# Changes to a minibinder against a Priestia DNA repair polymerase

Our target was a nucleotidyltransferase/DNA polymerase involved in DNA repair, from Priestia, possibly a single domain of it.

Target sequence: MDYGELPNRVIICIDMKSFFASVSSVIRGLDPIKTRLAVVGDIKRSGSVVLAATPLLKKEGIKTGSRLFDVPKRKDIHVVNPSMERYIKASNYISSLVLQYVAPEDFHAYSIDELFIDATASLHLFAETPEELAHKIIHEIYRKTRLTATAGIGPNLLLAKVSLDHEAKNSPTGLAYWRYSL

Starting minibinder: PLVSPDMPDEENLERAMKFLMFEQKNGATKEQLLDAFKYLKENGLKSDVADYLLDFFEKYFGF

Here is the predicted structure of the unmutated complex.
């Protein structure tokens, strides 16, 4: 089968940056981009596992799977218990925002912090280009929640996912998109 | 695959947590979550990591 003979779709993949740590930052009135915050399973147990960390803390080598005893004890580092119900509520709310732009059959979530949409049929209602639509969606999420996301745009799910992975690598703070170009 | 014995434990933990949170978000019953833990064990999640996650989910979701 020749790629030049297949209809191209407008697929947008969206990923939330460091989701648990970002939600835990925002609910405390903190900016996830400027804050060092680790979510651990239980702050009372030094062997507890880090479940998520903000980008600045990841840059210092603290990531999912690190142990609490490896997190430096510094006044600029927040270590918190999980807010599991708040993570679920945030995920549900973000889905409801994205569902304003596509029919339900064109919306697909496959994790608590990652989803994709097929915007082929709905794009013209909201934007002139796929890039404009992706920008509109991730900025509405940010405006409504203060949570940052990245987007990948492509003619199919695989290429949109490749674009998303490229953008995640090259924009650690979010609020950016990348489109696969042939 | 979701988890694999060939992946670092940290990556398997993160993937398993996200999967279980997604199932909880979608209203999984206790029996469905226990089946998900069994699936994860059968597909490469180490038993001590799975037991940790089960204790964690019982603590925060009350089952």
């Amino acid at each position: 089968m020749d790629y030049g003979e297949l209809p191209n779709r407008v697929i947008i993949c969206i990923d939330m940056k460091s989701f648990f740590a970002s939600v835990s930052s925002v609910i405390r009135g903190l900016d996830p981009i400027k804050t060092r915050l680790a979510v651990v399973g239980d702050i009372k147990r030094s062997g507890s596992v880090v479940l998520a960390a903000t980008p600045l803390l990841k840059k210092e080598g603290i990531k999912t799977g690190s142990r609490l005893f490896d997190v430096p004890k510094r006044k600029d580092i927040h270590v918190v218990n999980p807010s599991m119900e708040r993570y679920i509520k945030a995920s549900n709310y973000i889905s409801s925002l994205v569902l304003q732009y596509v029919a339900p059959e064109d919306f697909h979530a496959y994790s608590i912090d990652e989803l994709f949409i097929d915007a082929t049929a709905s794009l013209h209602l909201f934007a002139e280009t796929p890039e404009e639509l992706a920008h509109k969606i991730i900025h509405e999420i940010y405006r409504k929640t203060r949570l940052t996301a990245t987007a990948g745009i492509g003619p199919n799910l695989l290429l949109a996912k490749v674009s998303l992975d490229h953008e995640a690598k090259n924009s650690p703070t979010g609020l950016a998109y990348w489109r696969y170009s042939l | 695959p979701l988890v694999s014995p060939d992946m670092p434990d940290e990556e398997n933990l993160e993937r398993a947590m996200k999967f279980l949170m997604f199932e909880q978000k979608n209203g999984a019953t206790k029996e469905q979550l226990l089946d998900a833990f069994k699936y994860l064990k059968e597909n490469g999640l180490k038993s001590d990591v799975a037991d940790y996650l089960l204790d964690f989910f019982e603590k925060y979701f009350g089952f």

Every structure and binding outcome here was predicted by computer, and none was measured.

## M17F

We begin with M17F, whose predicted consequence was weakened binding. This mutant put a rigid aromatic ring in place of a flexible methionine in the binder's first helix. Neither it nor the starting design could be placed reliably on the target, so we had no contacts to explain the drop.

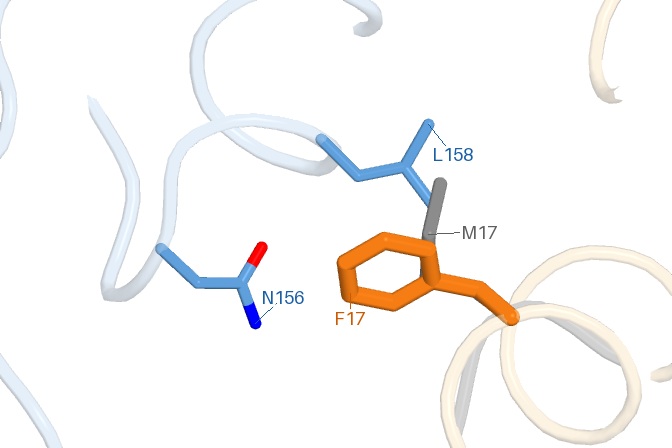
M17F near target Asn156 and Leu158, with the old binder overlaid on the new pose, the old side chain gray, the new one orange and target residues blue. Each close-up shows one of several predicted models, with close polar atoms joined by dashes; the text goes by what most predictions agree on, which may be fewer bonds.

## L13S

With L13S included, the binder was expected to underperform the parent sequence, still our starting design. Serine is smaller, more polar and less suited to a helix than leucine, but with the docking uncertain we could not tell which property mattered.

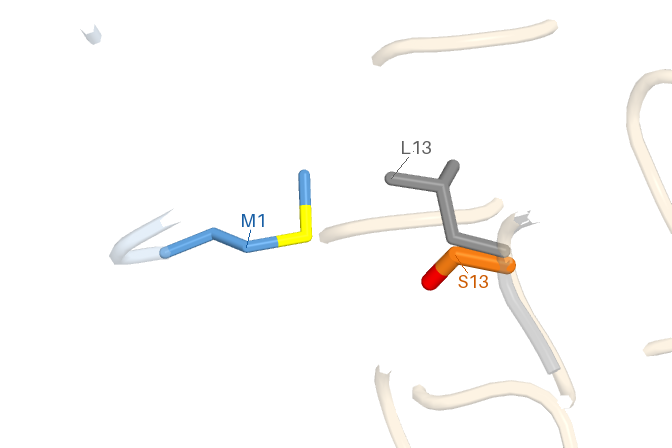
L13S near target Met1, with the old binder overlaid on the new pose.

## E14D

As for E14D, it was modelled to bind more loosely. This first-helix change kept the negative charge and shortened the side chain by one carbon. Again there was no dependable placement to interpret.

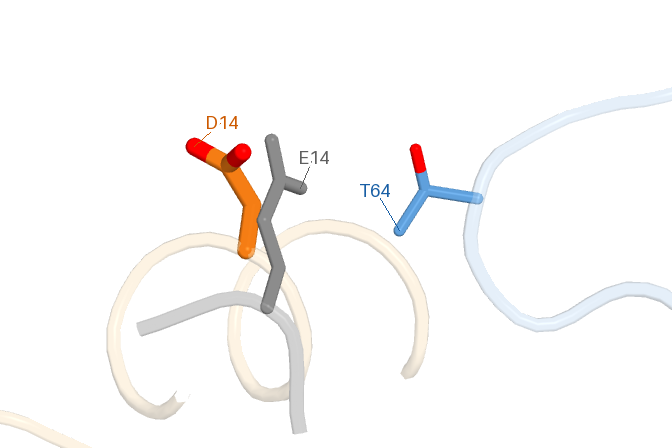
E14D shown with target Thr64.

## L13G and M21G

Predicted binding after L13G and M21G together was weaker. The first helix gave up two hydrophobic side chains for glycines, which tend to destabilize helices. The docking remained unresolved, and we could not apportion the loss between them.

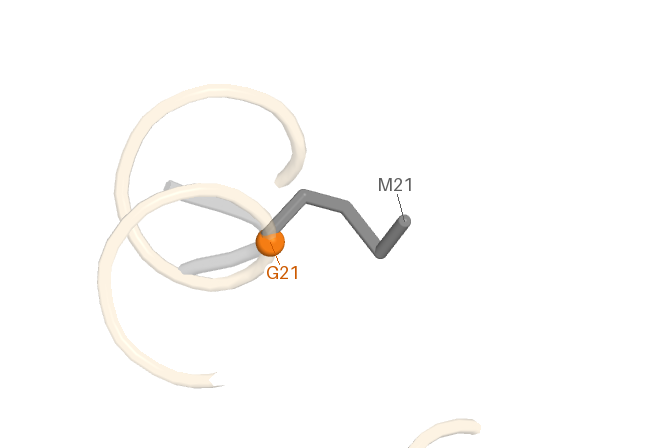
M21G with the old binder overlaid on the new pose and no target residue near enough to draw.

## F19Y

For the F19Y mutant, binding probably improved, according to the prediction. The binder now took up a defined position on the target, yet its Tyr19, in the first helix, made no lasting contact there. Whatever the added hydroxyl did was presumably indirect. We carried F19Y forward in the parent sequence.

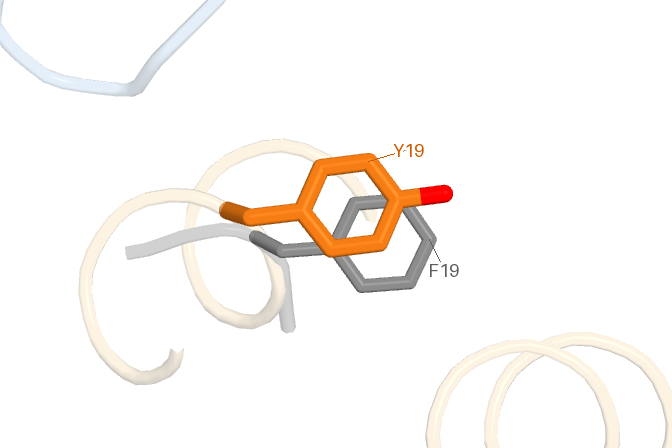
F19Y, with no target residue near enough to draw.

## F22T and Y52E

The predicted consequence of F22T with Y52E was greatly strengthened binding. Let us take the two sites in turn. In the binder's first helix, Phe22 had rested against target Ala109, Tyr110, Ser111 and Ile112. The smaller Thr22 kept the contact with Ser111 and made a hydrogen bond to the backbone of Ile112.

In the binder's third helix, Tyr52 had simply leaned on target Val49. Glu52 retained that contact, formed a salt bridge with Arg45, settled against Ser48, and hydrogen-bonded to both Ser48 and the Val49 backbone. A carboxylate appeared well matched to this patch of positive charge and hydrogen-bond donors.

The effects spread further. Binder Glu10 gained a salt bridge with target Lys63, binder Glu14 gained a hydrogen bond to target Thr64, and binder Met17 moved from target Leu51 to Met84. Meanwhile, binder Lys18 and Lys25 left target Ile112 and Asn92, respectively. Because the changes arrived together, neither could claim the gain alone. Both joined the parent sequence.

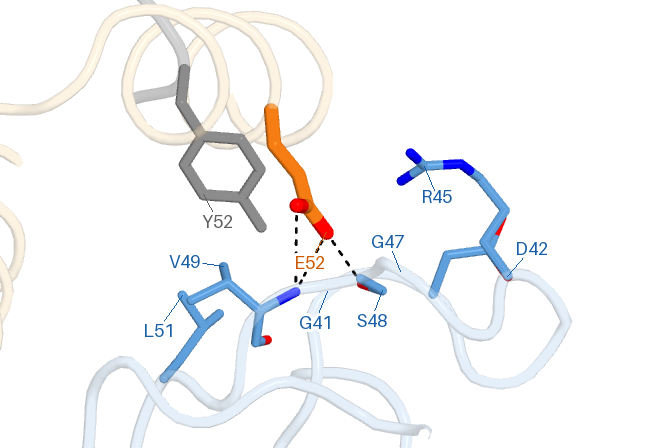
Y52E among target residues including Arg45, Ser48 and Val49.

## F61A

Carrying F61A, the binder was expected to fall short of the new parent sequence. Phe61, in its third helix, had covered target Met84 and Ile88, hydrophobic residues on a helix. Alanine made no sustained contact with either. Binder Met17 picked up target Leu51, but that apparently did not repay the lost hydrophobic burial. We kept Phe61.

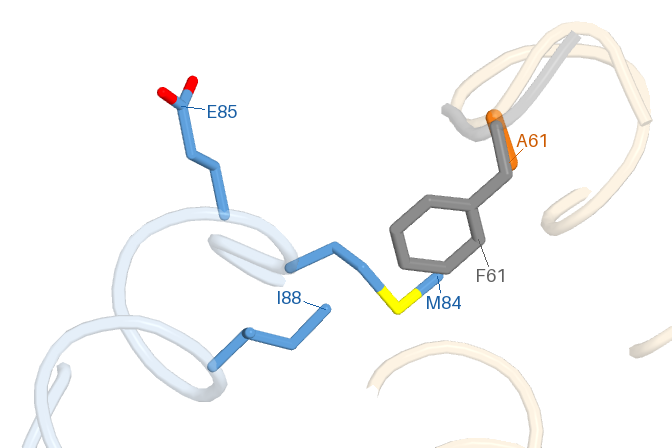
F61A beside target Met84, Glu85 and Ile88.

## K25T

Turning to K25T, this mutant was modelled to bind far more loosely. Lys25, in the binder's first helix, had lain along target Ile88 and Ser91 and hydrogen-bonded to the serine. Lysine can do both jobs because it carries a polar tip on a long hydrocarbon stem. The short threonine did neither, and the whole binder shifted.

Binder Glu10 lost its salt bridge to target Lys63, and binder Met17 traded target Met84 for Leu51. Binder Lys18 left target Asp113 for salt bridges with target Asp15 and Glu114. So new salt bridges were no guarantee of a better prediction, and Lys25 stayed.

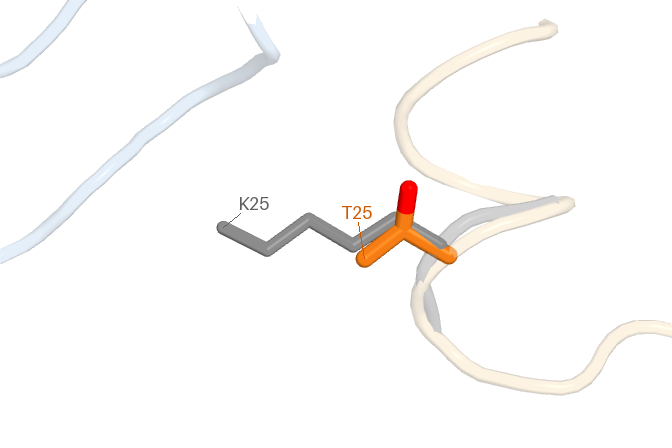
K25T with the old binder overlaid on the new pose and no target residue near enough to draw.

## E14Q and F57S

Computed binding after E14Q and F57S was much weaker. In the parent sequence, binder Glu14 had touched and hydrogen-bonded to target Thr64, while Phe57, in the third helix, had pressed against target Met84. This mutant removed a charge at one site and an aromatic ring at the other, and it no longer docked convincingly. Either change, or both, could have been responsible, and we kept neither.

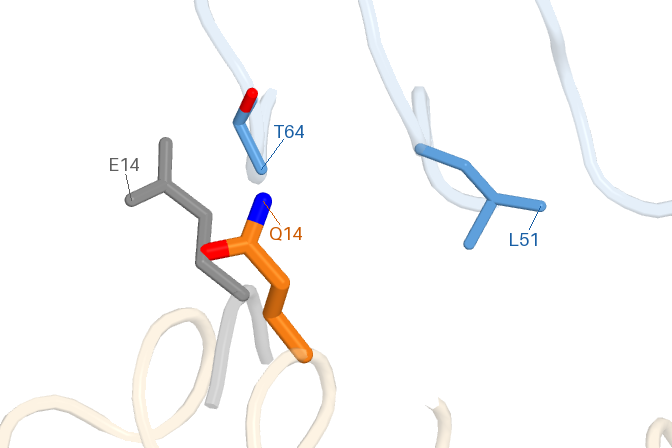
E14Q shown with target Leu51 and Thr64.

## M17F

When M17F was tried on the current parent sequence, predicted binding deteriorated sharply. This time we had some context, since binder Met17 had nestled against target Phe20 and Met84. With phenylalanine there, the binder lost its well-defined placement. A plausible reading was that this hydrophobic spot accommodated a flexible chain better than a broad ring. Methionine remained.

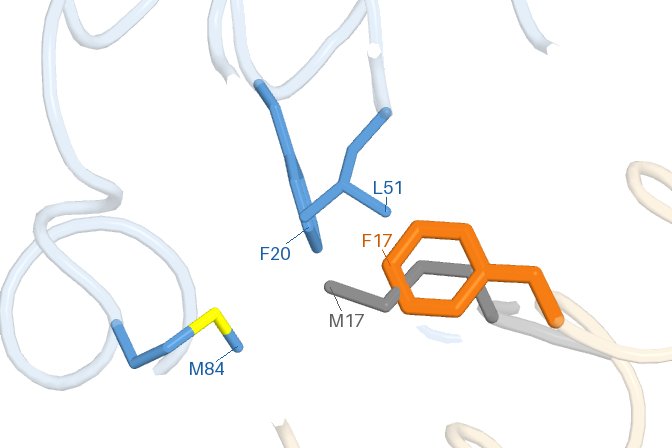
M17F beside target Phe20, Leu51 and Met84.

## T22V

The predicted consequence of T22V was weakened binding. This was an instructive comparison, because valine has nearly the shape of threonine, with a methyl replacing the hydroxyl. Binder Val22 still touched target Ser111, but the hydrogen bond to the Ile112 backbone disappeared.

Binder Lys18 also moved from target Asp113 to Tyr110 and a salt bridge with Glu114. The salt bridge from binder Glu10 to target Lys63 broke, and binder Met17 slid from target Met84 to Leu51. We inferred that the hydroxyl helped hold the first helix in position, and Thr22 stayed.

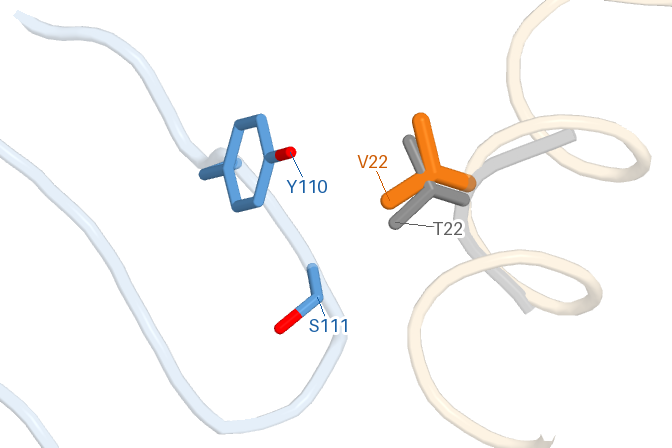
T22V near target Tyr110 and Ser111, with the old binder overlaid on the new pose.

## M17F and T22F

With M17F and T22F both included, the binder was expected to lag far behind the parent sequence. Rings replaced binder Met17, which had met target Phe20 and Met84, and binder Thr22, which had engaged target Ser111 and the Ile112 backbone. No trustworthy docking emerged. M17F alone had already had that effect, so we learned little about restoring Phe22, and both changes were dropped.

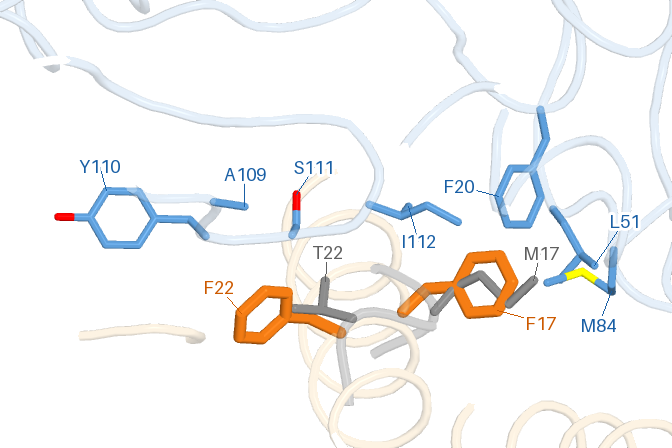
M17F and T22F with target residues including Phe20, Met84, Ser111 and Ile112.

## E14D and F57Y

As for E14D combined with F57Y, the mutant was modelled to bind more loosely. Binder Asp14 only grazed target Thr64, without the hydrogen bond that glutamate had made, whereas Tyr57 preserved the third helix's contact with target Met84. Elsewhere, binder Met17 exchanged target Met84 for Leu51, and binder Lys25 gained a hydrogen bond to target Asn92. The contacts cast suspicion on the shorter acid, though this pair could not settle the matter. Neither change was retained.

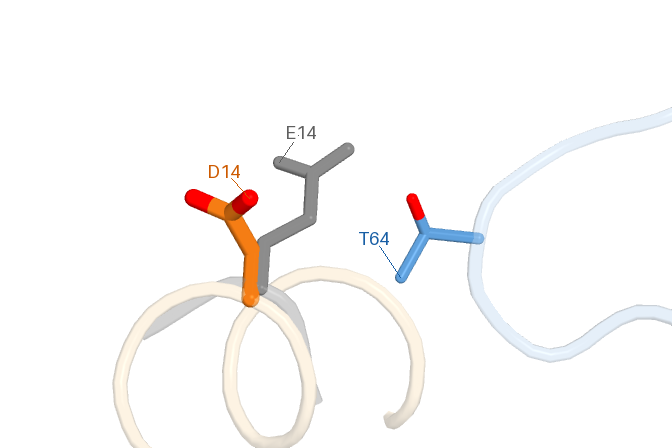
E14D, from the mutant also carrying F57Y, beside target Thr64.

## S47E

Predicted binding after S47E was about the same. This position in the binder's third helix had no persistent contact with the target as either serine or glutamate, which probably explained why the extra charge mattered so little. The parent sequence kept its serine.

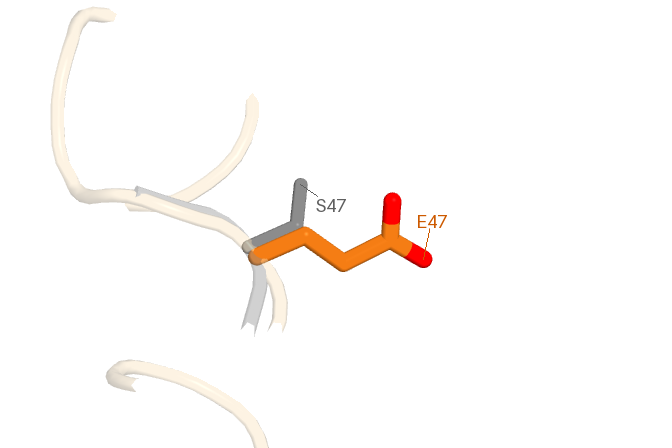
S47E, with no target residue near enough to draw.

## E14D

For E14D alone on this parent sequence, predicted binding deteriorated greatly. Binder Asp14 again merely brushed target Thr64 and failed to hydrogen-bond to it. Since the charge was unchanged, reach seemed to be what glutamate offered. Notice that the loss was larger than when F57Y was present. Tyr57 may have softened it, although the contacts did not show how. We stayed with Glu14.

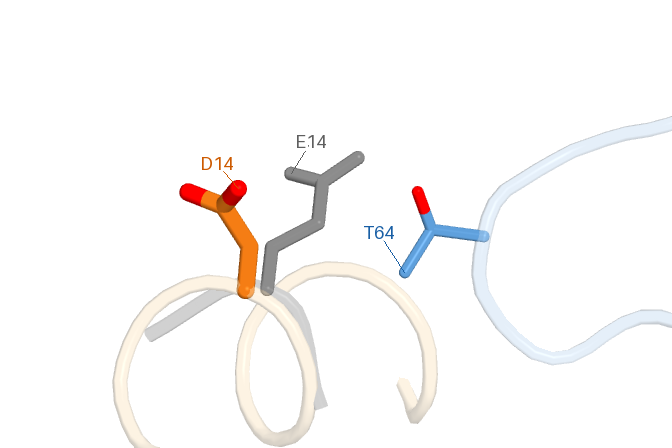
E14D beside target Thr64.

## Q24G

The predicted consequence of Q24G was weakened binding. Gln24, in the binder's first helix, had only skimmed target Ile88, and glycine gave up even that. More happened elsewhere: binder Met17 left target Met84, and binder Phe56 left target Leu51. Binder Lys25 stopped resting against target Ser91 and gained a hydrogen bond to Asn92. Glycine may have loosened the helix and disturbed these other contacts. Gln24 remained.

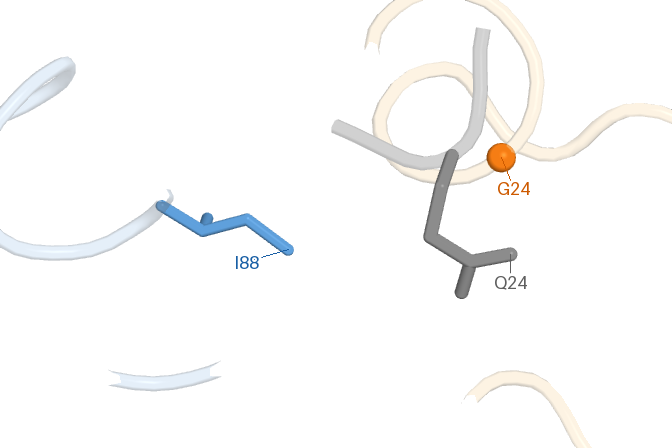
Q24G beside target Ile88.

## K25Q

With K25Q in place, the binder was expected to trail the parent sequence. Gln25 made only glancing contact with target Ile88 and Ile112, and the hydrogen bond to Ser91 was gone. As with threonine, binder Lys18 abandoned target Asp113 for salt bridges with target Asp15 and Glu114, and binder Met17 swapped target Met84 for Leu51. Binder Met21 also lost target Tyr87.

Glutamine cost less than the shorter threonine had, which was consistent with a need for length, although both also lacked lysine's charge. We kept Lys25.

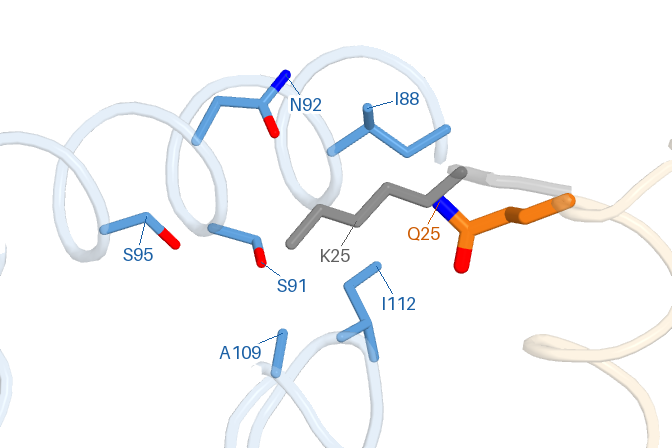
K25Q among target residues including Ile88, Ser91 and Ile112.

## F56I

Turning to F56I, this mutant was modelled to bind far more tightly. Phe56, in the binder's third helix, had sat against target Gly41, Leu51 and Met84, and Ile56 touched those same residues. The new contact lay in the first helix, where binder Gln24 now settled onto target Ile88. The more compact isoleucine may have let the binder seat better, but the contacts alone did not account for so large a gain. F56I was carried forward.

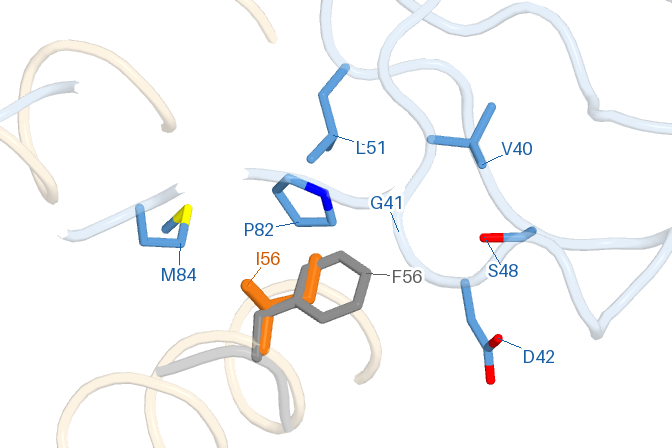
F56I among target residues including Gly41, Leu51 and Met84.

## What the predictions favored

The best design overall combined F19Y, F22T, Y52E and F56I. Its predicted binding was far better than at the start, and its interface was modelled with confidence.

Final minibinder: PLVSPDMPDEENLERAMKYLMTEQKNGATKEQLLDAFKYLKENGLKSDVADELLDIFEKYFGF

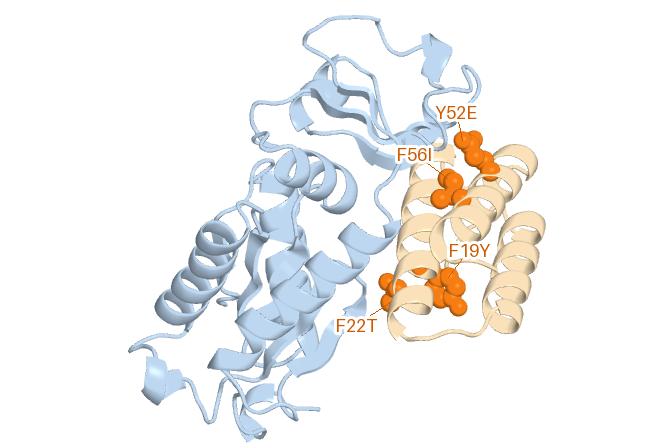
The whole final complex, with the target pale blue, the binder pale orange and side chains that differ from the start as orange spheres.

So what did this target want? The predictions favored a hydrophobic center built around target Met84, supplied by binder Met17, Met21, Ile56, Phe57, Tyr60 and Phe61. Met17 and Met21 also reached target Phe20, while Met21, Gln24 and Phe61 covered target Ile88. Size had to suit each site, with flexible methionine preferred at binder position 17, compact isoleucine at 56 and a large ring at 61.

Around that center, the predictions favored polar side chains of the right length. Binder Thr22 offered a hydroxyl to the target Ile112 backbone, Lys25 stretched along target Ile88 to Ser91, and Glu14 reached target Thr64, although its hydrogen bond was absent from the final model. Binder Glu52 met target Arg45, Ser48 and the Val49 backbone. Binder Glu10, Lys18 and Asp48 formed salt bridges with target Lys63, Asp113 and Arg67, respectively, though these were never changed to test them. Tyrosine was preferred to phenylalanine at binder position 19 despite making no lasting contact.

The predictions argued against phenylalanine at binder position 17, shorter side chains at 14, 25 or 61, loss of the hydroxyl at 22, and glycine in the first helix.